# Reading a nanobody interface with a DUF3253 protein

The target is a small DUF3253 domain-containing protein from Pseudomonadota. Its site consists mainly of a helix near the N-terminus, the loop after that helix, and the C-terminal tail.

Target sequence: MMTQDSHSIPSLENDILKVLTRDATRTLSAPELAQAIAAEADWRSLLMPIRRAAVAMAQSGRLVIYRKGKPADPLDFRGVYRVGLPRLD

Starting nanobody: QVQLVESGGALVQPGGSLRLSCAASGFLVSLYLIRWYRQAPGKEREWVAGILSALGFTSYEDSVEGRFTISRDDARNTVYLQMNSLKPEDTAVYYCTKVGRRRDTIETDAYWGQGTQVTVSS

Modelled complex:
């Protein structure tokens, strides 16, 4: 039985939600998410998978991508970003 | 006004079970992220569990996963924490919180209950 990759897109989306649920009052950068998820593994390898997951989650309304403190278009953004849960009020 | 009232804390033996309640008023638990935290004597508050009903998502701190279950009863506007297989290290005051209006860099969720004491001791 092959070991399932715990960092596949569906598993990674749940991991991102878990971290955001724990730190719900602030946004997190991609490195912060990667470090929270990757325990003792090389967290840098998660940066591209996290970006892809964040885009999919933003398109489905499960998180918001922020640049410079403002929501960004998940289909058209570049550079450093943060993510947070959608506003719930 | 927004209020959260925790109850159900008790003294139990190791291996026992308790169900904590977080009764809410002033908002609907089904529309917000509700979290349980705990604070043991001399320690910082730590996150225990969360229920984000809008996404059908529950999550747990690693040491309680498989033992604790968060749920809600919309008719009573109440969130529960079912705690099974309790251990002495679960001894703490347990709090529920509501995530308020979120800001990019500034916390705005100030809605906490008074807490309920759980003691696990033989």
């Amino acid at each position: 039985m092959m070991t399932q990759d715990s960092h596949s897109i569906p598993s990674l989306e749940n991991d991102i939600l878990k971290v955001l649920t724990r730190d719900a009052t602030r946004t997190l950068s991609a490195p912060e998410l990667a470090q929270a998820i990757a325990a003792e593994a090389d967290w840098r390898s998660l940066l591209m998978p996290i970006r892809r997951a964040a885009v999919a989650m933003a398109q489905s309304g499960r998180l918001v991508i922020y640049r410079k403190g403002k929501p960004a278009d998940p289909l058209d953004f570049r550079g450093v970003y943060r993510v947070g849960l959608p506003r719930l009020d | 006004q927004v209020q959260l009232v925790e109850s159900g804390g008790a003294l139990v033996q190791p291996g026992g079970s308790l169900r904590l309640s977080c009764a809410a008023s002033g908002f609907l638990v089904s529309l917000y992220l509700i979290r349980w935290y705990r604070q043991a004597p001399g320690k910082e508050r730590e996150w225990v569990a969360g229920i984000l009903s809008a996404l059908g998502f529950t999550s747990y701190e690693d040491s309680v996963e498989g033992r604790f279950t968060i749920s809600r009863d919309d008719a009573r506007n109440t969130v529960y924490l079912q705690m099974n297989s309790l251990k002495p290290e679960d001894t703490a005051v347990y709090y529920c919180t509501k995530v308020g209006r979120r800001r990019d860099t500034i916390e705005t969720d100030a809605y906490w209950g008074q807490g309920t004491q759980v003691t696990v001791s033989s």

All structures and outcomes here are model-based predictions, and none has been tested experimentally. Numbering is sequential along each chain and follows no antibody scheme.

At the start, binder W47, F57 and S59 surround target K18, which also forms a salt bridge with binder D62 and a hydrogen bond with the backbone of binder Y60. Binder L33 and R35 meet the same helix, while binder V99 rests on the loop and binder L52 and R101 reach the tail. Each trial changes the current lead, meaning the best binder so far.

## The CDR loops at the rim

Q: In trial 1, might the L31->T/L55->F/D109->W variant be expected to bind the target more poorly?

A: Yes, poorer binding is expected. In the starting binder, L31 grazes target L88, L55 lies against target R62, and D109 has no steady partner. The variant cannot be placed reliably on the target, and this trial cannot separate the three changes.

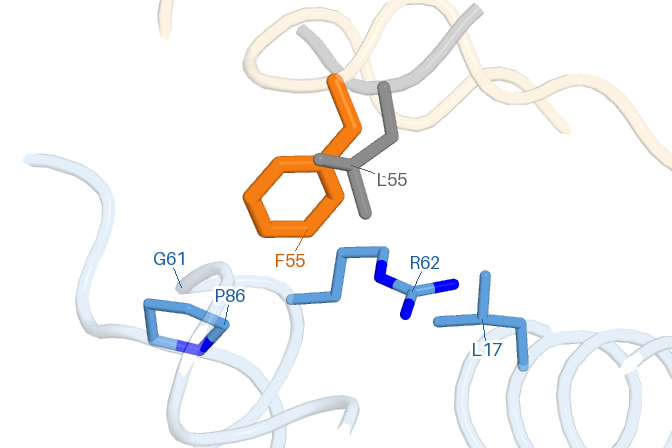
Binder L55->F near target L17, G61, R62 and P86, with the old side chain gray, the new one orange and target residues blue. The close-ups each come from a single predicted structure, whose polar contacts are dashed; only those that persist from model to model count as bonds in the text.

Q: True or false for trial 2: D109->W alone is predicted to cost the binder some of its binding.

A: True, predicted binding is lost. Binder D109 has no steady contact to give up, and the variant's placement is uncertain, so contacts do not explain the loss. This change could be enough to account for trial 1.

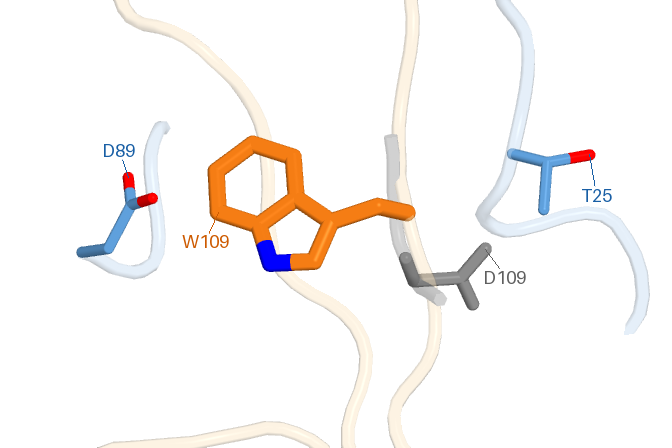
Binder D109->W with target T25 and D89.

Q: If E107->I/T108->G is made in trial 3, would you predict a stronger or weaker binder?

A: Neither; it is predicted to be comparable, and the starting design stays. Binder position 107 loses its packing against target T25, position 108 remains free, and binder Y32 settles against target D89. The loss and gain may offset each other.

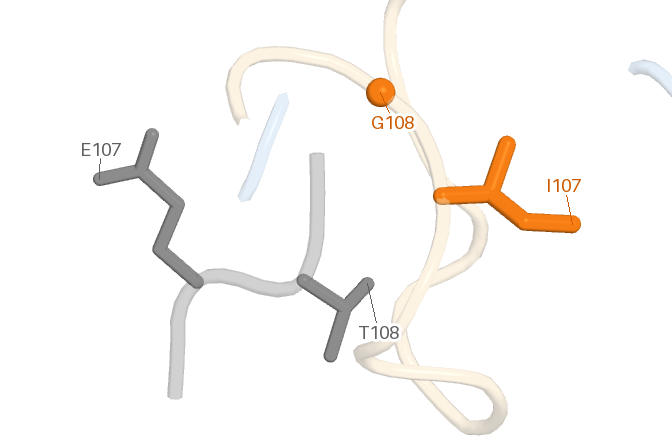
Binder E107->I/T108->G, with the old binder laid onto the new pose and no target residue close enough to draw.

Q: What is the expected binding outcome of Y32->S/A54->K in trial 4?

A: Probably improved binding, and both changes enter the current lead. Binder Y32 only brushes target L88 and D89, and neither new residue holds a steady contact. The gains lie elsewhere: binder L33 meets target L88, and binder K98 forms a salt bridge with target D89. Removing the ring may make room for the tail, or the added positive charge may suit its acidic end, but neither change is isolated.

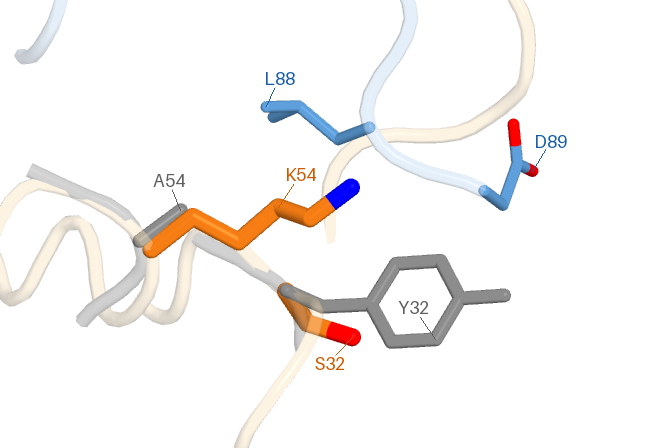
Binder Y32->S/A54->K with target L88 and D89.

## Nonpolar contacts with the loop and tail

Q: Is the L31->F/R102->L variant of trial 5 predicted to be the better binder?

A: No, it is predicted to be comparable and is not kept. Binder L102 packs against target L85 and L88, where arginine makes only glancing contacts, and position 31 stays peripheral. The salt bridge from binder K98 to target D89 disappears, perhaps cancelling the benefit of the new packing.

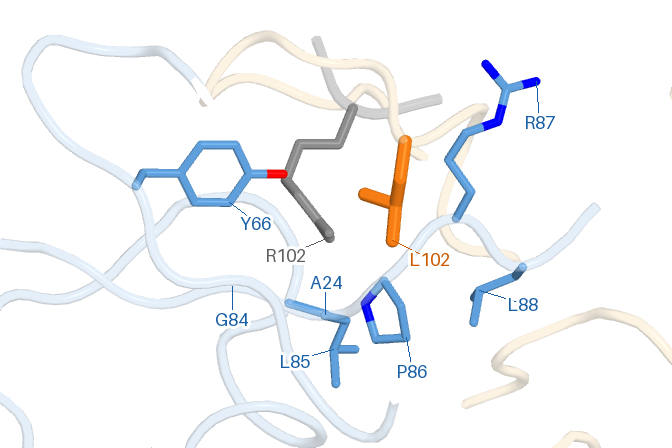
Binder R102->L among target A24, Y66, G84, L85, P86, R87 and L88.

Q: In trial 6, is it true that V99->L would leave predicted binding unaffected?

A: No, predicted binding rises, and L99 joins the current lead. Both side chains rest on target A24, so no new partner explains the gain. Leucine is one carbon larger and plausibly fills the space beside the small alanine more snugly.

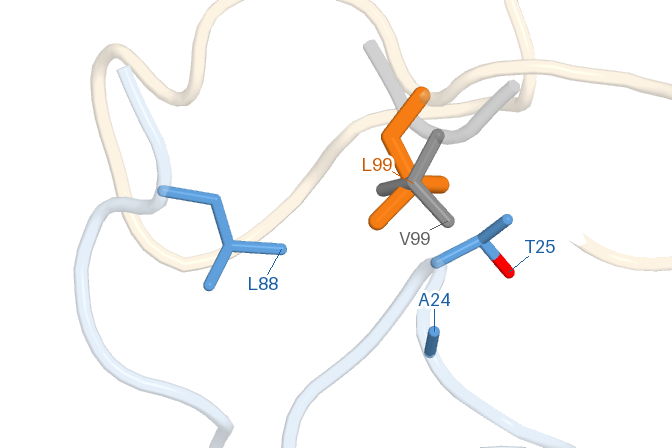
Binder V99->L beside target A24, T25 and L88.

Q: Might the L55->F variant of trial 7 be expected to bind more poorly?

A: No; it is expected to bind better, and F55 is carried forward. Binder L55 contacts target L17 and R62, whereas F55 contacts target R62 and P86. A flat aromatic ring can lie well against both arginine and proline, which may explain the gain. The companion changes in trial 1 may have masked this benefit.

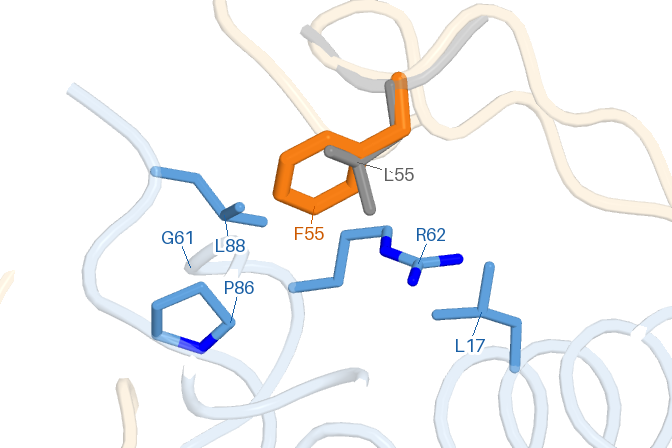
Binder L55->F among target L17, G61, R62, P86 and L88.

## Between the helix and the tail

Q: True or false for trial 8: L31->G/L33->Y/L52->I would cost the binder some predicted binding.

A: True, and the predicted loss is large. In the current lead, L33 sits on target T21, L52 sits on target L88, and L31 skims the tail. The variant has no dependable pose. Tyrosine may be too bulky beside target T21, although either accompanying change could contribute.

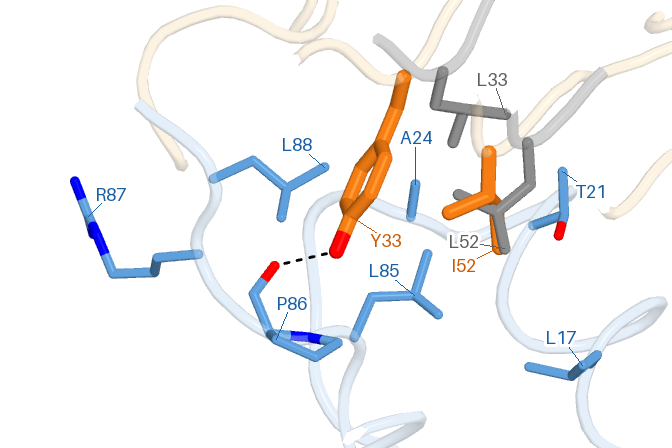
Binder L33->Y/L52->I with target L17, T21, A24 and L85 through L88.

Q: If F55->L/I106->P/E107->I is made in trial 9, would you expect a stronger or weaker binder?

A: Weaker, by prediction. Binder position 55 trades target P86 for L17 again. Binder P106 loses the isoleucine's contact with target T27, while binder I107 closes on target T25 and binder L33 gains target L88. Given trial 7, removal of the ring is a likely contributor.

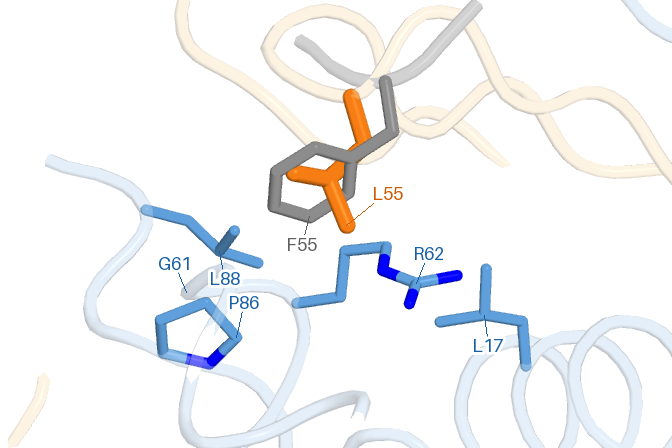
Binder F55->L among target L17, G61, R62, P86 and L88.

Q: What is the expected binding outcome of L31->A/G50->F/S59->D in trial 10?

A: Probably greatly diminished binding. Beforehand, binder L31 grazes the tail, G50 grazes target T21, and S59 lies against target K18. No reliable pose emerges afterward. A phenylalanine in glycine's place could crowd the helix, and an extra acid near the target's lysine evidently does not rescue the combination.

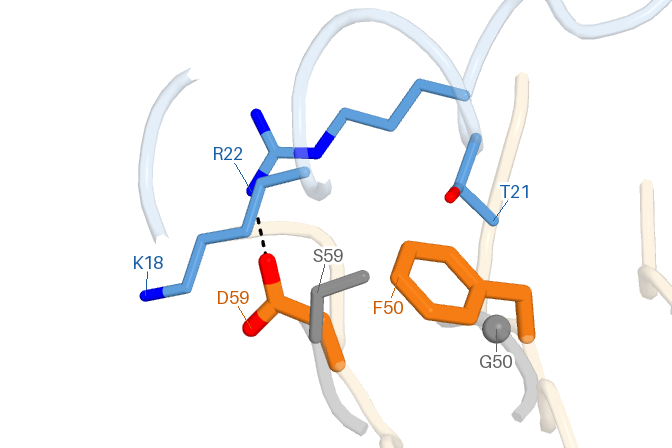
Binder G50->F/S59->D with target K18, T21 and R22.

Q: Is the F55->Q/S59->W/R102->D variant of trial 11 predicted to be the better binder?

A: No, it is predicted to be far worse. It removes the ring lying on target R62 and P86, puts a bulky tryptophan beside target K18, and reverses a charge near target R87. Any of these could matter, and the variant's position is too uncertain to show new contacts.

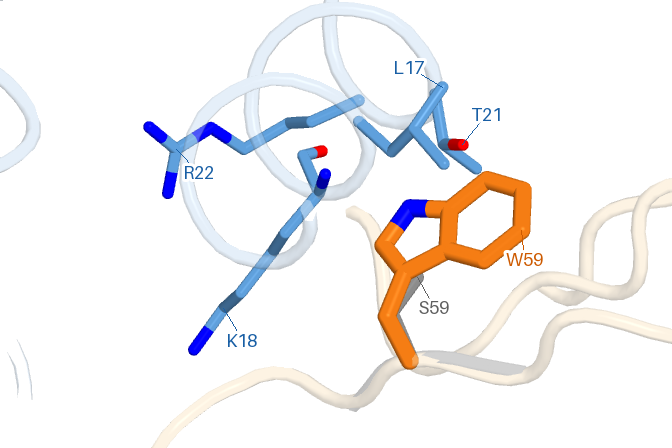
Binder S59->W with target L17, K18, T21 and R22, the variant laid onto the earlier design's pose.

Q: In trial 12, is it true that L52->I/I106->P/E107->I would leave predicted binding unaffected?

A: No, predicted binding rises, and all three enter the current lead. Binder position 52 shifts from target L88 to L85, P106 lets go of target T27, and position 107 still only brushes target T25. Binder W47, F55 and R102 gain packing against target T21, L17 and R87 respectively, while binder L33 loses target T21.

The interface seems to settle differently. The two CDR3 changes also occur in trial 9, so the difference between these trials lies in keeping F55 and adding I52, though L52->I is not isolated.

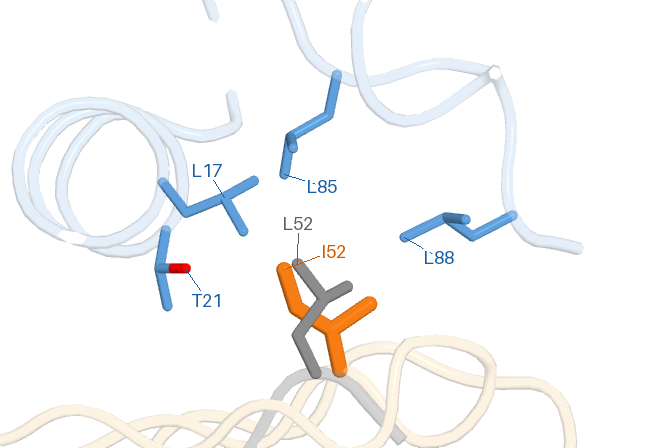
Binder L52->I among target L17, T21, L85 and L88.

## The CDR2 rings and CDR3 arginines

Q: Might the L31->I/F55->L/R102->P variant of trial 13 be expected to bind more poorly?

A: Yes, poorer binding is expected. Binder I31 gains target D89, but position 55 again loses target P86. Binder P102 still touches target R87, without arginine's backbone hydrogen bond to it or its packing against target D89. Proline has no backbone NH to donate, which may add to the cost of losing the ring.

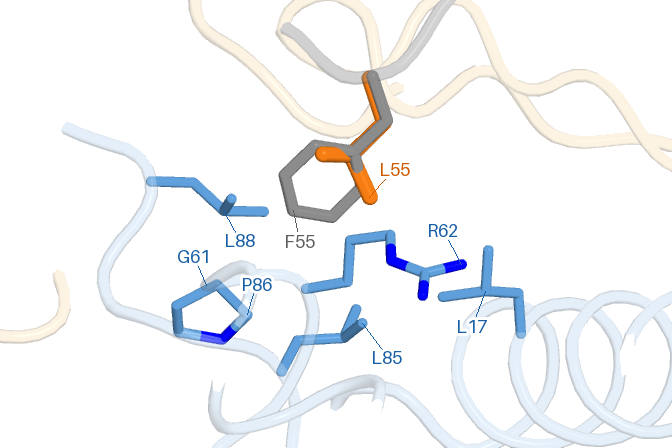
Binder F55->L with target L17, G61, R62, L85, P86 and L88.

Q: True or false for trial 14: R102->H is predicted to cost the binder some of its binding.

A: True, predicted binding is lost. Histidine keeps the packing against target R87 and removes a close pairing of positive charges, but loses the backbone hydrogen bond and the contact with target D89. In this lead, arginine's reach seems to outweigh the repulsion. Leucine's tolerance in trial 5 comes from a lead whose R102 is hardly engaged.

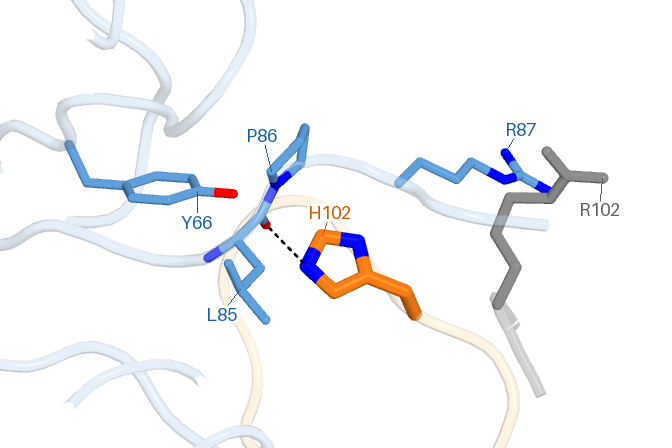
Binder R102->H with target Y66, L85, P86 and R87, the old binder laid onto the new pose.

Q: If F57->T/G100->Y/R101->N is made in trial 15, would you predict a stronger or weaker binder?

A: Far weaker, as modelled. Binder F57 spans target N14, L17 and K18, while threonine reaches only L17. Binder W47 loses target K18 and T21, and binder R35 loses its packing on that threonine, though binder I52 and S59 gain helix contacts.

Binder positions 100 and 101, previously unengaged, now reach the tail: Y100 grazes target D89, and N101 touches target R87 and hydrogen bonds to target P86 and D89. These additions apparently cannot replace broad aromatic coverage of the helix, although no change is isolated.

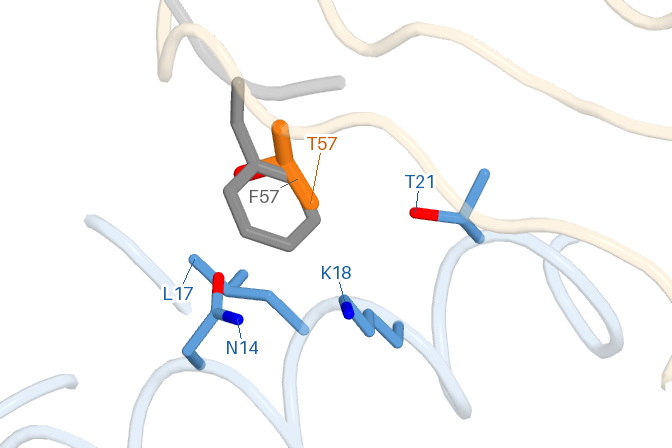
Binder F57->T with target N14, L17, K18 and T21.

## Around target T21, A24 and T25

Q: What is the expected binding outcome of A110->D in trial 16?

A: Probably unchanged binding, so the current lead stays. Aspartate brushes target T25, where alanine has no steady contact. Binder L99 gains target T25, binder P106 gains target T27, and binder R102 exchanges its hold on target R87 for a hydrogen bond to the backbone of target L85. These shifts appear to balance.

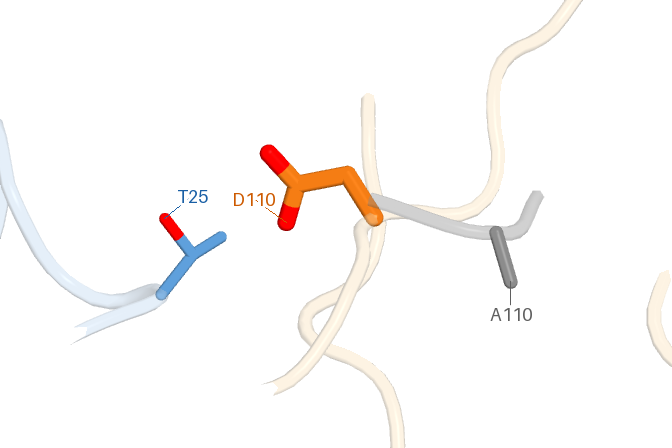
Binder A110->D with target T25.

Q: Is the T108->G/D109->Y/A110->D variant of trial 17 predicted to be the better binder?

A: Yes, it is predicted to be better and becomes the current lead. Binder position 108 goes from grazing target T25 to a backbone-to-backbone hydrogen bond with it, while Y109 and D110 touch it only lightly. Binder L31, F55 and L99 gain target D89, L88 and T25 respectively, and binder R102 stops packing against target R87.

Glycine's flexibility may let the backbones meet. Yet T108->G brings no such bond in trial 3, so any benefit probably depends on its surroundings.

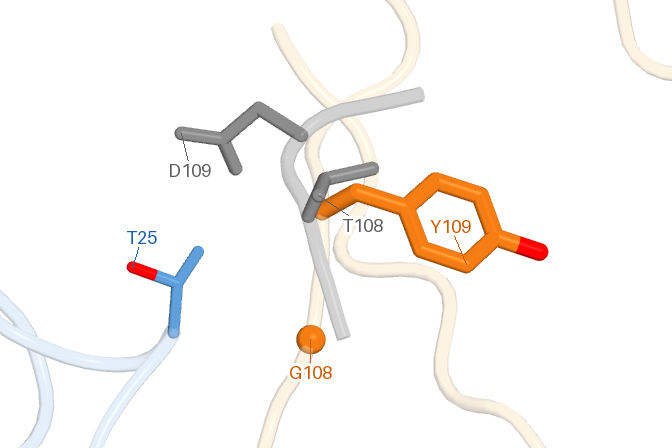
Binder T108->G/D109->Y with target T25.

Q: In trial 18, is it true that K54->L/L99->F would leave predicted binding unaffected?

A: No, predicted binding drops. Binder F99 keeps target A24 and T25 and adds target L85 and L88, while position 54 loses its light touch on the tail. CDR3 gains other contacts with target A24, Y66 and P71, but binder P106 leaves target T27. The contacts alone do not explain the drop. The ring may displace the loop, or the lysine's charge may be missed.

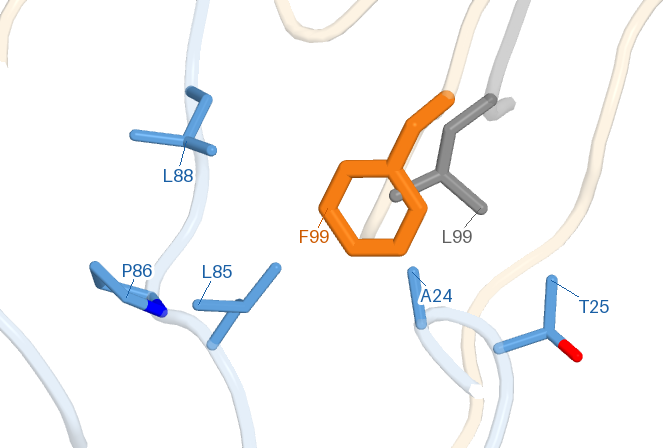
Binder L99->F among target A24, T25, L85, P86 and L88.

Q: Might the L33->F/F57->L/Y109->S variant of trial 19 be expected to bind more poorly?

A: Yes, much poorer binding is expected. The changes enlarge the side chain on target T21, shrink the one across target N14, L17 and K18, and remove a ring near target T25. No trustworthy pose results. The first two changes echo trials 8 and 15, suggesting that the helix is sensitive to side-chain size.

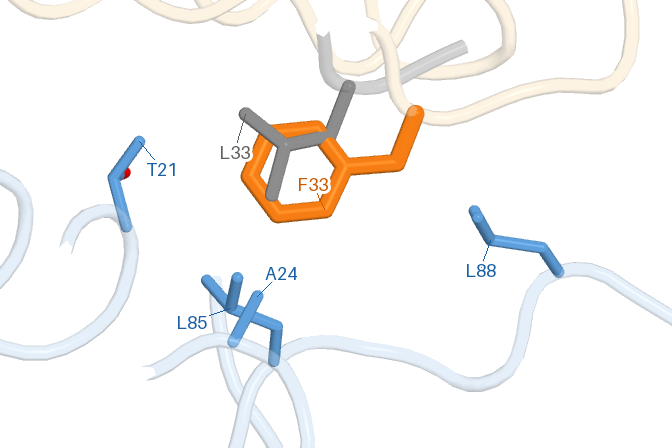
Binder L33->F with target T21, A24, L85 and L88.

## The whole interface

The best design comes from trial 17 and is predicted to bind far better than the start, with a confidently modelled interface. It carries Y32->S/L52->I/A54->K/L55->F/V99->L/I106->P/E107->I/T108->G/D109->Y/A110->D.

Final sequence: QVQLVESGGALVQPGGSLRLSCAASGFLVSLSLIRWYRQAPGKEREWVAGIISKFGFTSYEDSVEGRFTISRDDARNTVYLQMNSLKPEDTAVYYCTKLGRRRDTPIGYDYWGQGTQVTVSS

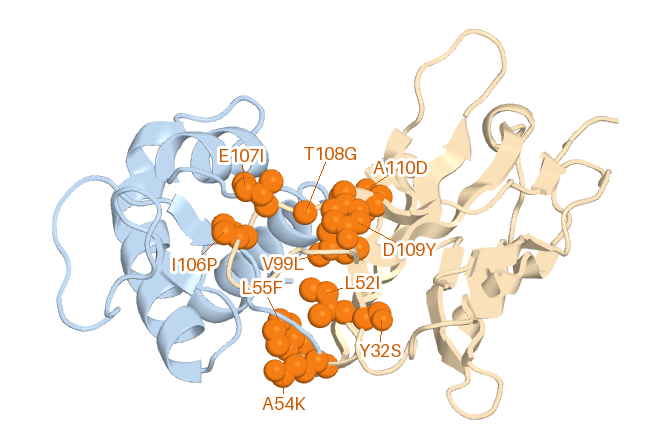
The final complex, with the target pale blue, the binder pale orange and side chains that differ from the start as orange spheres.

On the helix, the predictions favor keeping the aromatic binder residues W47 and F57, with a small S59 and an acidic D62 beside target K18. Binder L33 supplies aliphatic packing on target T21, and binder R35 hydrogen bonds to the helix backbone.

Beside the helix, they favor fitted nonpolar side chains. The clearest evidence supports phenylalanine at binder position 55, against target R62 and P86, and leucine at 99, against target A24. Binder I52 on the tail, P106 on target T27 and Y66, and G108 on the backbone of target T25 are supported only in combination. Arginine is favored over histidine at binder position 102.

The predictions disfavor tryptophan at binder position 109 and, from combined changes only, rings at 33, 50, 59 or 99 and smaller residues at 57. Overall, they favor refining the loop and tail contacts while keeping the helix covered.